# Sizing up side chains on a nanobody against a UPF0102 protein

The target is the UPF0102 protein ENS81_13935, from a Planctomycetota bacterium. Every structure and binding effect described here is computed, not measured.

Target sequence: MKLSAKARAAEDAAADFLRRRGYKIAQRNFATRLGEIDIVALDDAMVVFVEVKSRSADDFGAPEVAVDKAKRARLRRVAQLFLERHNLTDMPCRFDVIALTRAPSGEGWDIELFQDAF

Starting nanobody: QVQLQESGGGLVQPGGSLRLSCTASESISRFLNMGWYRQISGKERELVARIYIFIDGTDYSDSVKGRFTITRDNTKNTVYLQMNSLKRGDTAVYYCNALRGRNKILGDIWGQGTQVTVSS

Residues are numbered sequentially along each chain, with no antibody scheme. All three of the nanobody's binding loops reach the target. In CDR1, Leu32 rests against target Leu42, Ala45 and Met91. In CDR2, Tyr52, Phe54 and Ile55 cover a patch of target strands and neighboring residues, while Asp59 forms a salt bridge with target Lys24. In CDR3, Lys104 and Leu106 meet the target loop running from Thr89 to Pro92.

Each mutant is made from the best design so far, the parent, and compared with it.

## 1. R30G, L32F, G101D

Leu32 packs against target Leu42, Ala45 and Met91, while Arg30 and Gly101 only graze target Asp90 and Met91. The mutant comes out behind in the prediction, with no reliable placement on the target. Phenylalanine may crowd the leucine's spot, or the new aspartate may repel target Asp90.

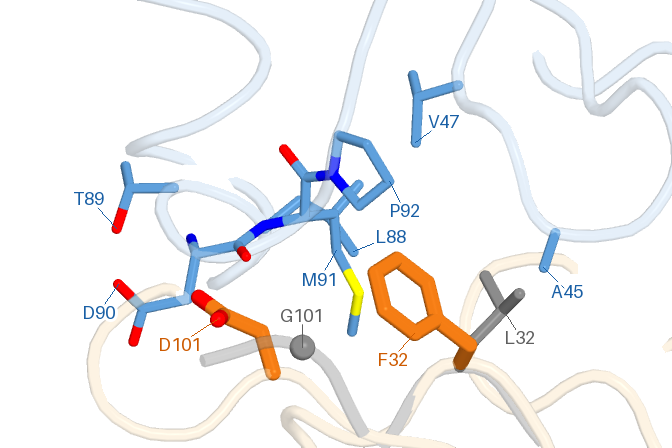
L32F and G101D, laid onto the parent's pose near target Ala45, Asp90 and Met91, with old side chains gray, new ones orange and target residues blue. In every panel, a dashed line is a polar contact in that particular model; some don't hold up in repeat predictions, and the text doesn't count them.

## 2. I55Y, D59Y, G101H

Ile55 lies against target Lys24 and Ala26, Asp59 pairs with that lysine, and Gly101 brushes target Asp90 and Met91. By the model, this mutant is far less likely to bind, and its position is uncertain. Three new rings may be more than the site can accommodate.

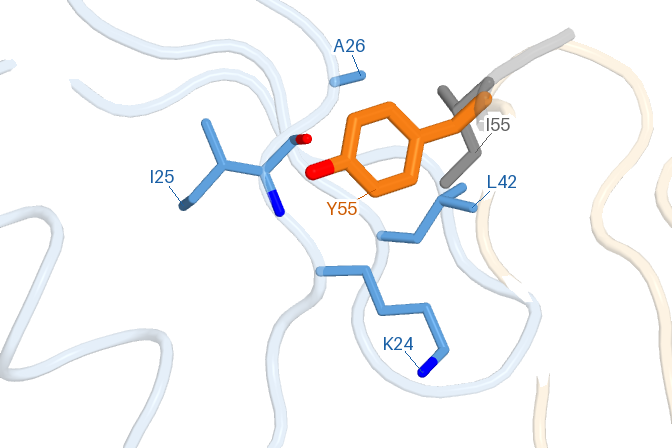
I55Y, laid onto the parent's pose beside target Lys24, Ile25, Ala26 and Leu42.

## 3. K104R, L106T

Lys104 hydrogen-bonds to the backbone of target Thr89, Asp90 and Met91, and Leu106 contacts target Ala45 and Pro92. The prediction puts the mutant far behind and cannot settle on a pose. Arginine keeps the charge, but its broad, flat tip may suit the target backbone less well. Threonine could also contribute.

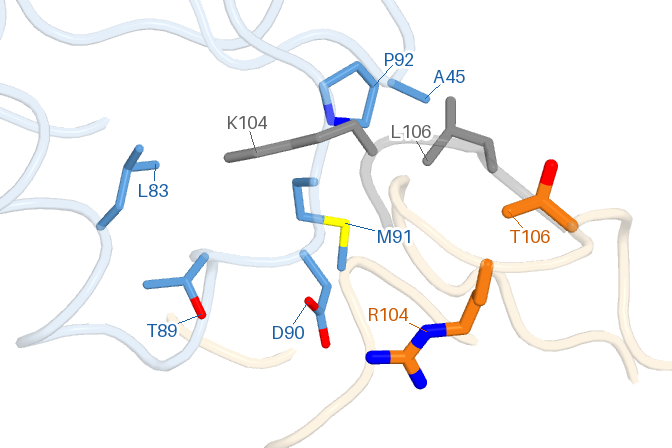
K104R and L106T, laid onto the parent's pose near target Ala45 and Thr89 to Pro92.

## 4. L32K, N103S, L106I

Both leucines touch target Ala45 and its nonpolar neighbors, and Asn103 just reaches target Asp90. Binding becomes much less likely, by the model, and no dependable complex emerges. Lys32 is the natural suspect, since it would put a charge against target Leu42 and Met91, though it is not tested alone.

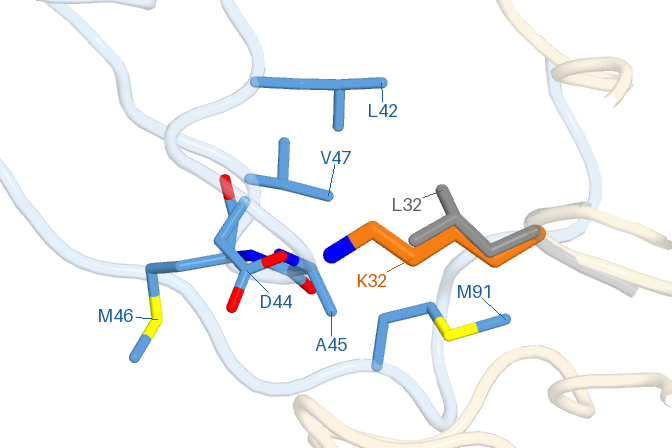
L32K, laid onto the parent's pose among target Leu42, Asp44, Ala45 and Met91.

## 5. N33Y

Asn33, in CDR1, has no lasting contact with the target. The mutant comes out ahead in the prediction and becomes the parent. Tyr33 makes no steady contact either, so the contacts do not explain the gain. Its ring might help support the neighboring loops.

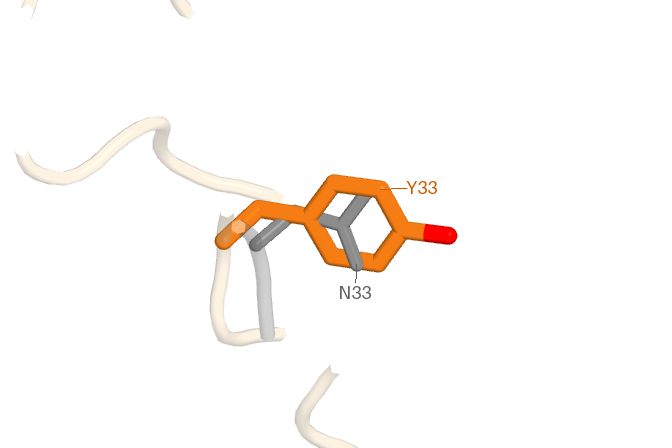
N33Y, with no target residue close enough to draw.

## 6. L32K, G101L, N103P

Leu32 sits on its nonpolar target patch, with Gly101 and Asn103 at the fringe near target Asp90. This combination falls far behind in the prediction, without a trustworthy pose. A charge at 32 is again a plausible cause, but losing glycine and adding proline could also distort CDR3.

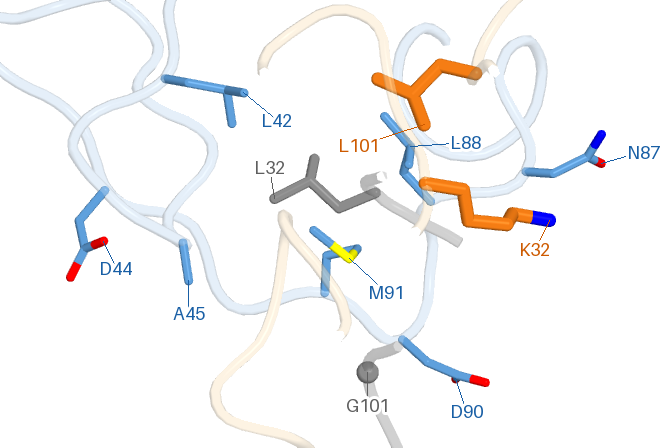
L32K and G101L near target Leu42, Ala45, Asp90 and Met91.

## 7. Y52W, R102H, K104N

Tyr52 leans on target Lys24 and Leu42. Arg102 skims target Asp90, and Lys104 bonds to the backbone of target Thr89 and Asp90. The model finds the mutant much less likely to bind and cannot place it firmly. Two positive charges disappear beside an acidic target residue, which may matter, as may tryptophan's bulk.

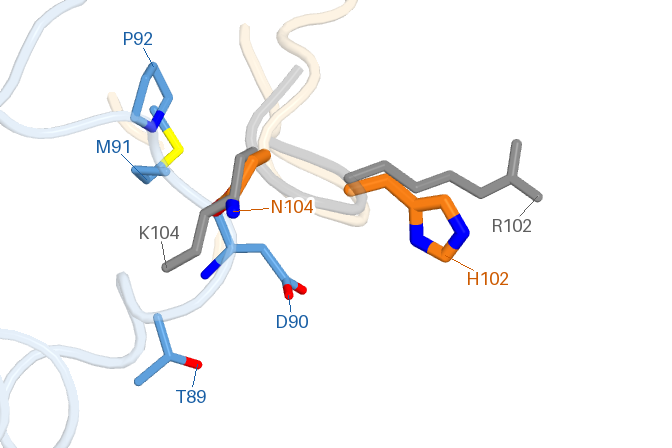
K104N and R102H beside target Thr89, Asp90, Met91 and Pro92.

## 8. G57S

Gly57, in CDR2, makes no steady target contact. The mutant comes out level in the prediction, so the parent stays. Ser57 lightly touches target Lys24, and binder Leu99 now packs against target Ala45, apparently too little to matter.

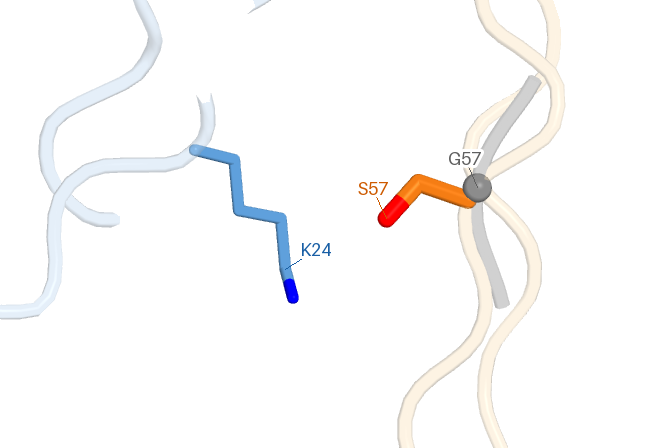
G57S next to target Lys24.

## 9. F54I, I105L

Phe54 spans target Ala26, Leu42, Phe82, His86 and Leu88, whereas Ile105 hardly reaches target Asp90. By the model, the mutant is far less likely to bind, with no clear pose. Isoleucine branches close to the backbone and may fit the ring's site poorly, although an effect of Leu105 cannot be excluded.

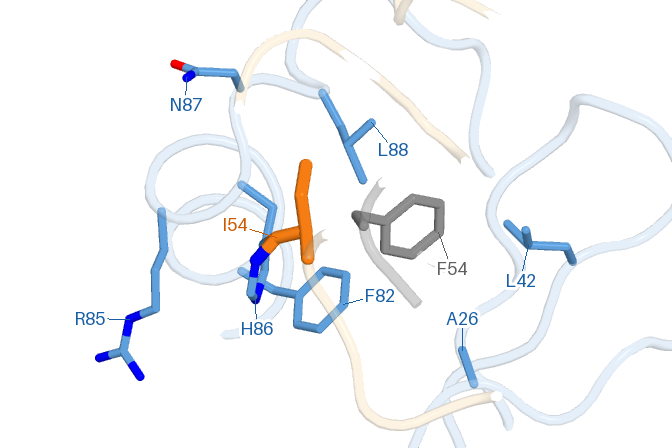
F54I among target Ala26, Leu42, Phe82, His86 and Leu88.

## 10. D56P, L99V, G107E

Asp56 and Gly107 have no stable target contacts, and Leu99 grazes target Ala45. The prediction places this mutant ahead, and all three swaps carry forward. Val99 still grazes that alanine, while Pro56 and Glu107 add no steady contact, leaving the gain unexplained. Proline might stiffen CDR2 usefully, but no single swap can take the credit.

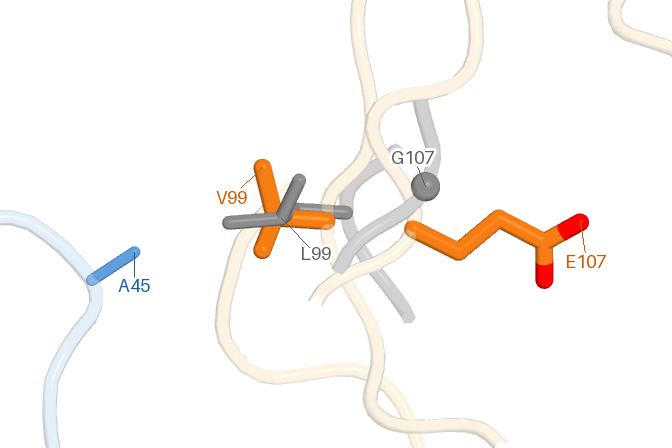
L99V and G107E, shown with target Ala45.

## 11. D59E, L106N

Asp59 holds the salt bridge to target Lys24, and Leu106 covers target Ala45, Met91 and Pro92. The mutant is about as likely to bind as its parent, by the model, and is not kept. Glu59 loses the bridge. Asn106 still packs against target Ala45 and Pro92 and hydrogen-bonds to the alanine's backbone. The loss and gain may cancel, or neither may count for much.

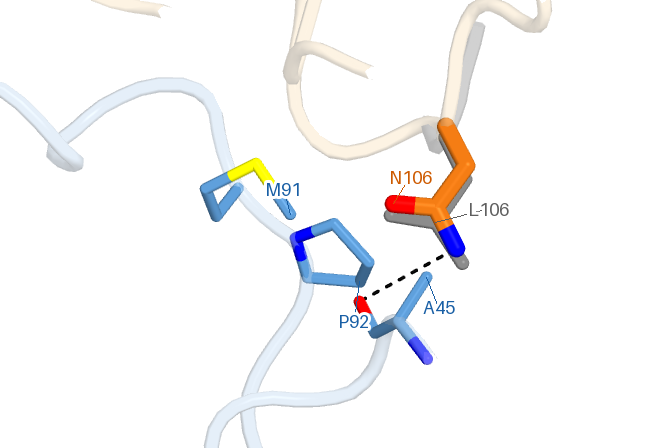
L106N beside target Ala45, Met91 and Pro92.

## 12. F31I

Phe31 sits in CDR1 without steady target contact. In the prediction, this one comes out behind. Ile31 also stays off the target, and binder Ile55 even gains contact with target Leu42, so the interface offers no explanation. The ring may help shape the nanobody's own loops.

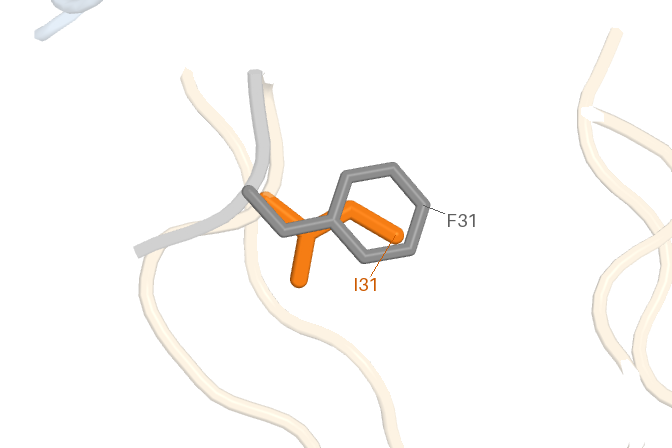
F31I, with no target residue near enough to show.

## 13. R102G, K104Y, I105Y

Lys104 packs against target Asp90 and bonds to the backbone there and at Thr89. Arg102 and Ile105 touch the same target loop lightly. The mutant lands far behind in the prediction, its pose unresolved. Tyrosine cannot reproduce lysine's flexible, charged tip, and two rings plus a glycine may reshape CDR3.

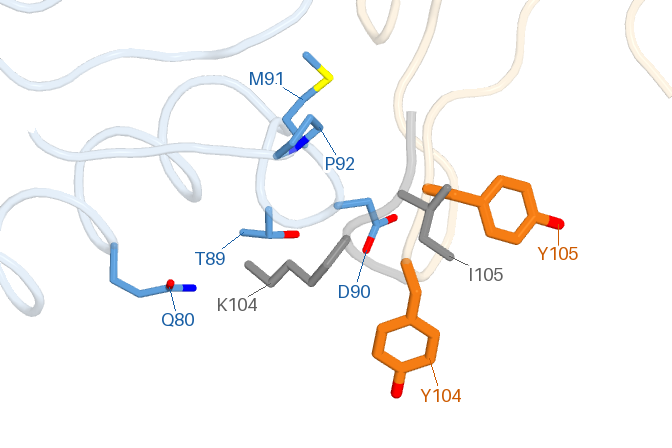
K104Y and I105Y near target Thr89, Asp90, Met91 and Pro92.

## 14. R30K, F54L

Arg30 brushes target Asn87 and Leu88, and Phe54 fills its broad, mostly nonpolar site. The prediction is essentially a tie, and the parent stands.

Lys30 loses its light touch, and Leu54 packs only against target Asn87 and Leu88. Meanwhile, binder Tyr33 hydrogen-bonds to target Asp44, and binder Ile55 reaches target Leu42. These additions may compensate for the lost ring, which is evidently not indispensable.

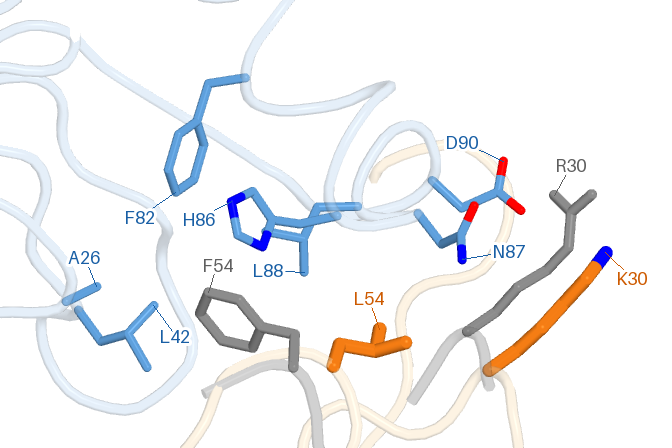
F54L and R30K near target Leu42, Phe82, His86, Asn87 and Leu88.

## 15. I55M, L106A

In this parent, Ile55 touches only target Ala26, while Leu106 contacts target Ala45, Met91 and Pro92. The mutant is more likely to bind, by the model, and takes over as parent.

Met55 reaches both target Lys24 and Ala26, and binder Thr58 gains a backbone hydrogen bond to that lysine. Ala106 retains only target Pro92. Flexible methionine may settle CDR2 against the target strand, or alanine may give CDR3 room; the pair cannot be separated.

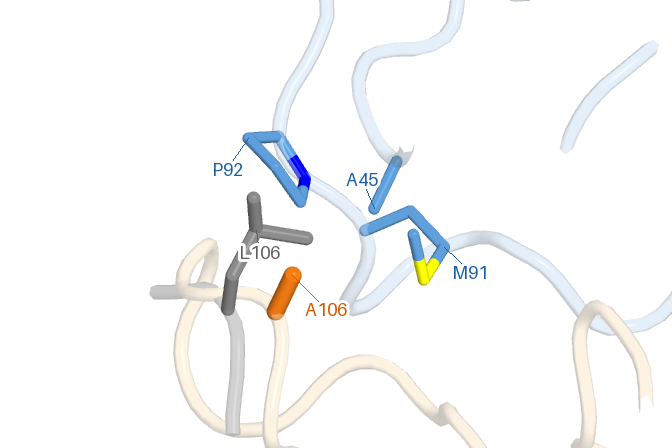
L106A near target Ala45, Met91 and Pro92.

## 16. I105V

Ile105 makes glancing contact with target Asp90 and Pro92. The model sees no real change in the likelihood of binding, so isoleucine stays. Val105 makes the same faint contacts, suggesting that the extra carbon does little.

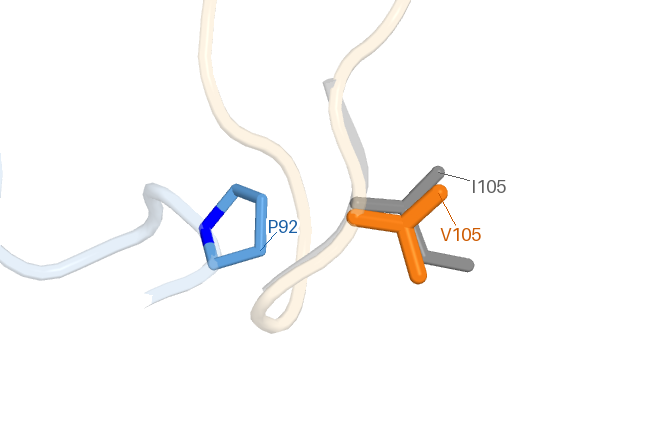
I105V beside target Pro92.

## The final design

The best design is mutant 15, which carries N33Y, I55M, D56P, L99V, L106A and G107E. It comes out far ahead of the start in the prediction, with a confidently modelled interface.

Final nanobody: QVQLQESGGGLVQPGGSLRLSCTASESISRFLYMGWYRQISGKERELVARIYIFMPGTDYSDSVKGRFTITRDNTKNTVYLQMNSLKRGDTAVYYCNAVRGRNKIAEDIWGQGTQVTVSS

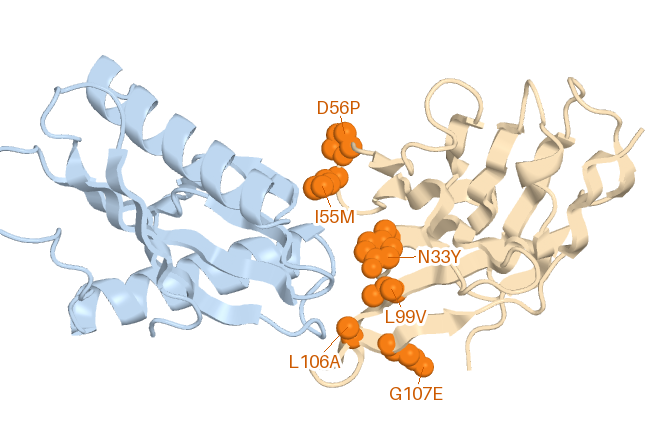
The final complex, with the target pale blue, the binder pale orange and side chains changed from the start as orange spheres.

## What this target wants

The predictions favor nonpolar cover around target Leu42, supplied by binder Leu32, Tyr52 and Phe54, with flexible Met55 over target Lys24 and Ala26. Leucine can stand in at 54, at least alongside R30K. At target Lys24, binder Thr58 adds a backbone hydrogen bond and Asp59 a salt bridge, though one mutant holds level without the bridge.

Along the target's Thr89 to Pro92 loop, the predictions favor Lys104, with binder residues 102 and 104 both bonding backbone to backbone with target Asp90. A small side chain suffices at 106. Away from direct contact, aromatic residues are preferred at binder positions 31 and 33.

The swaps to avoid are replacements for Lys104, a charge or ring at 32, isoleucine at 54 and several bulky additions at once. Each is seen only in combination with other changes, so these are cautions drawn from the predictions, not proven causes.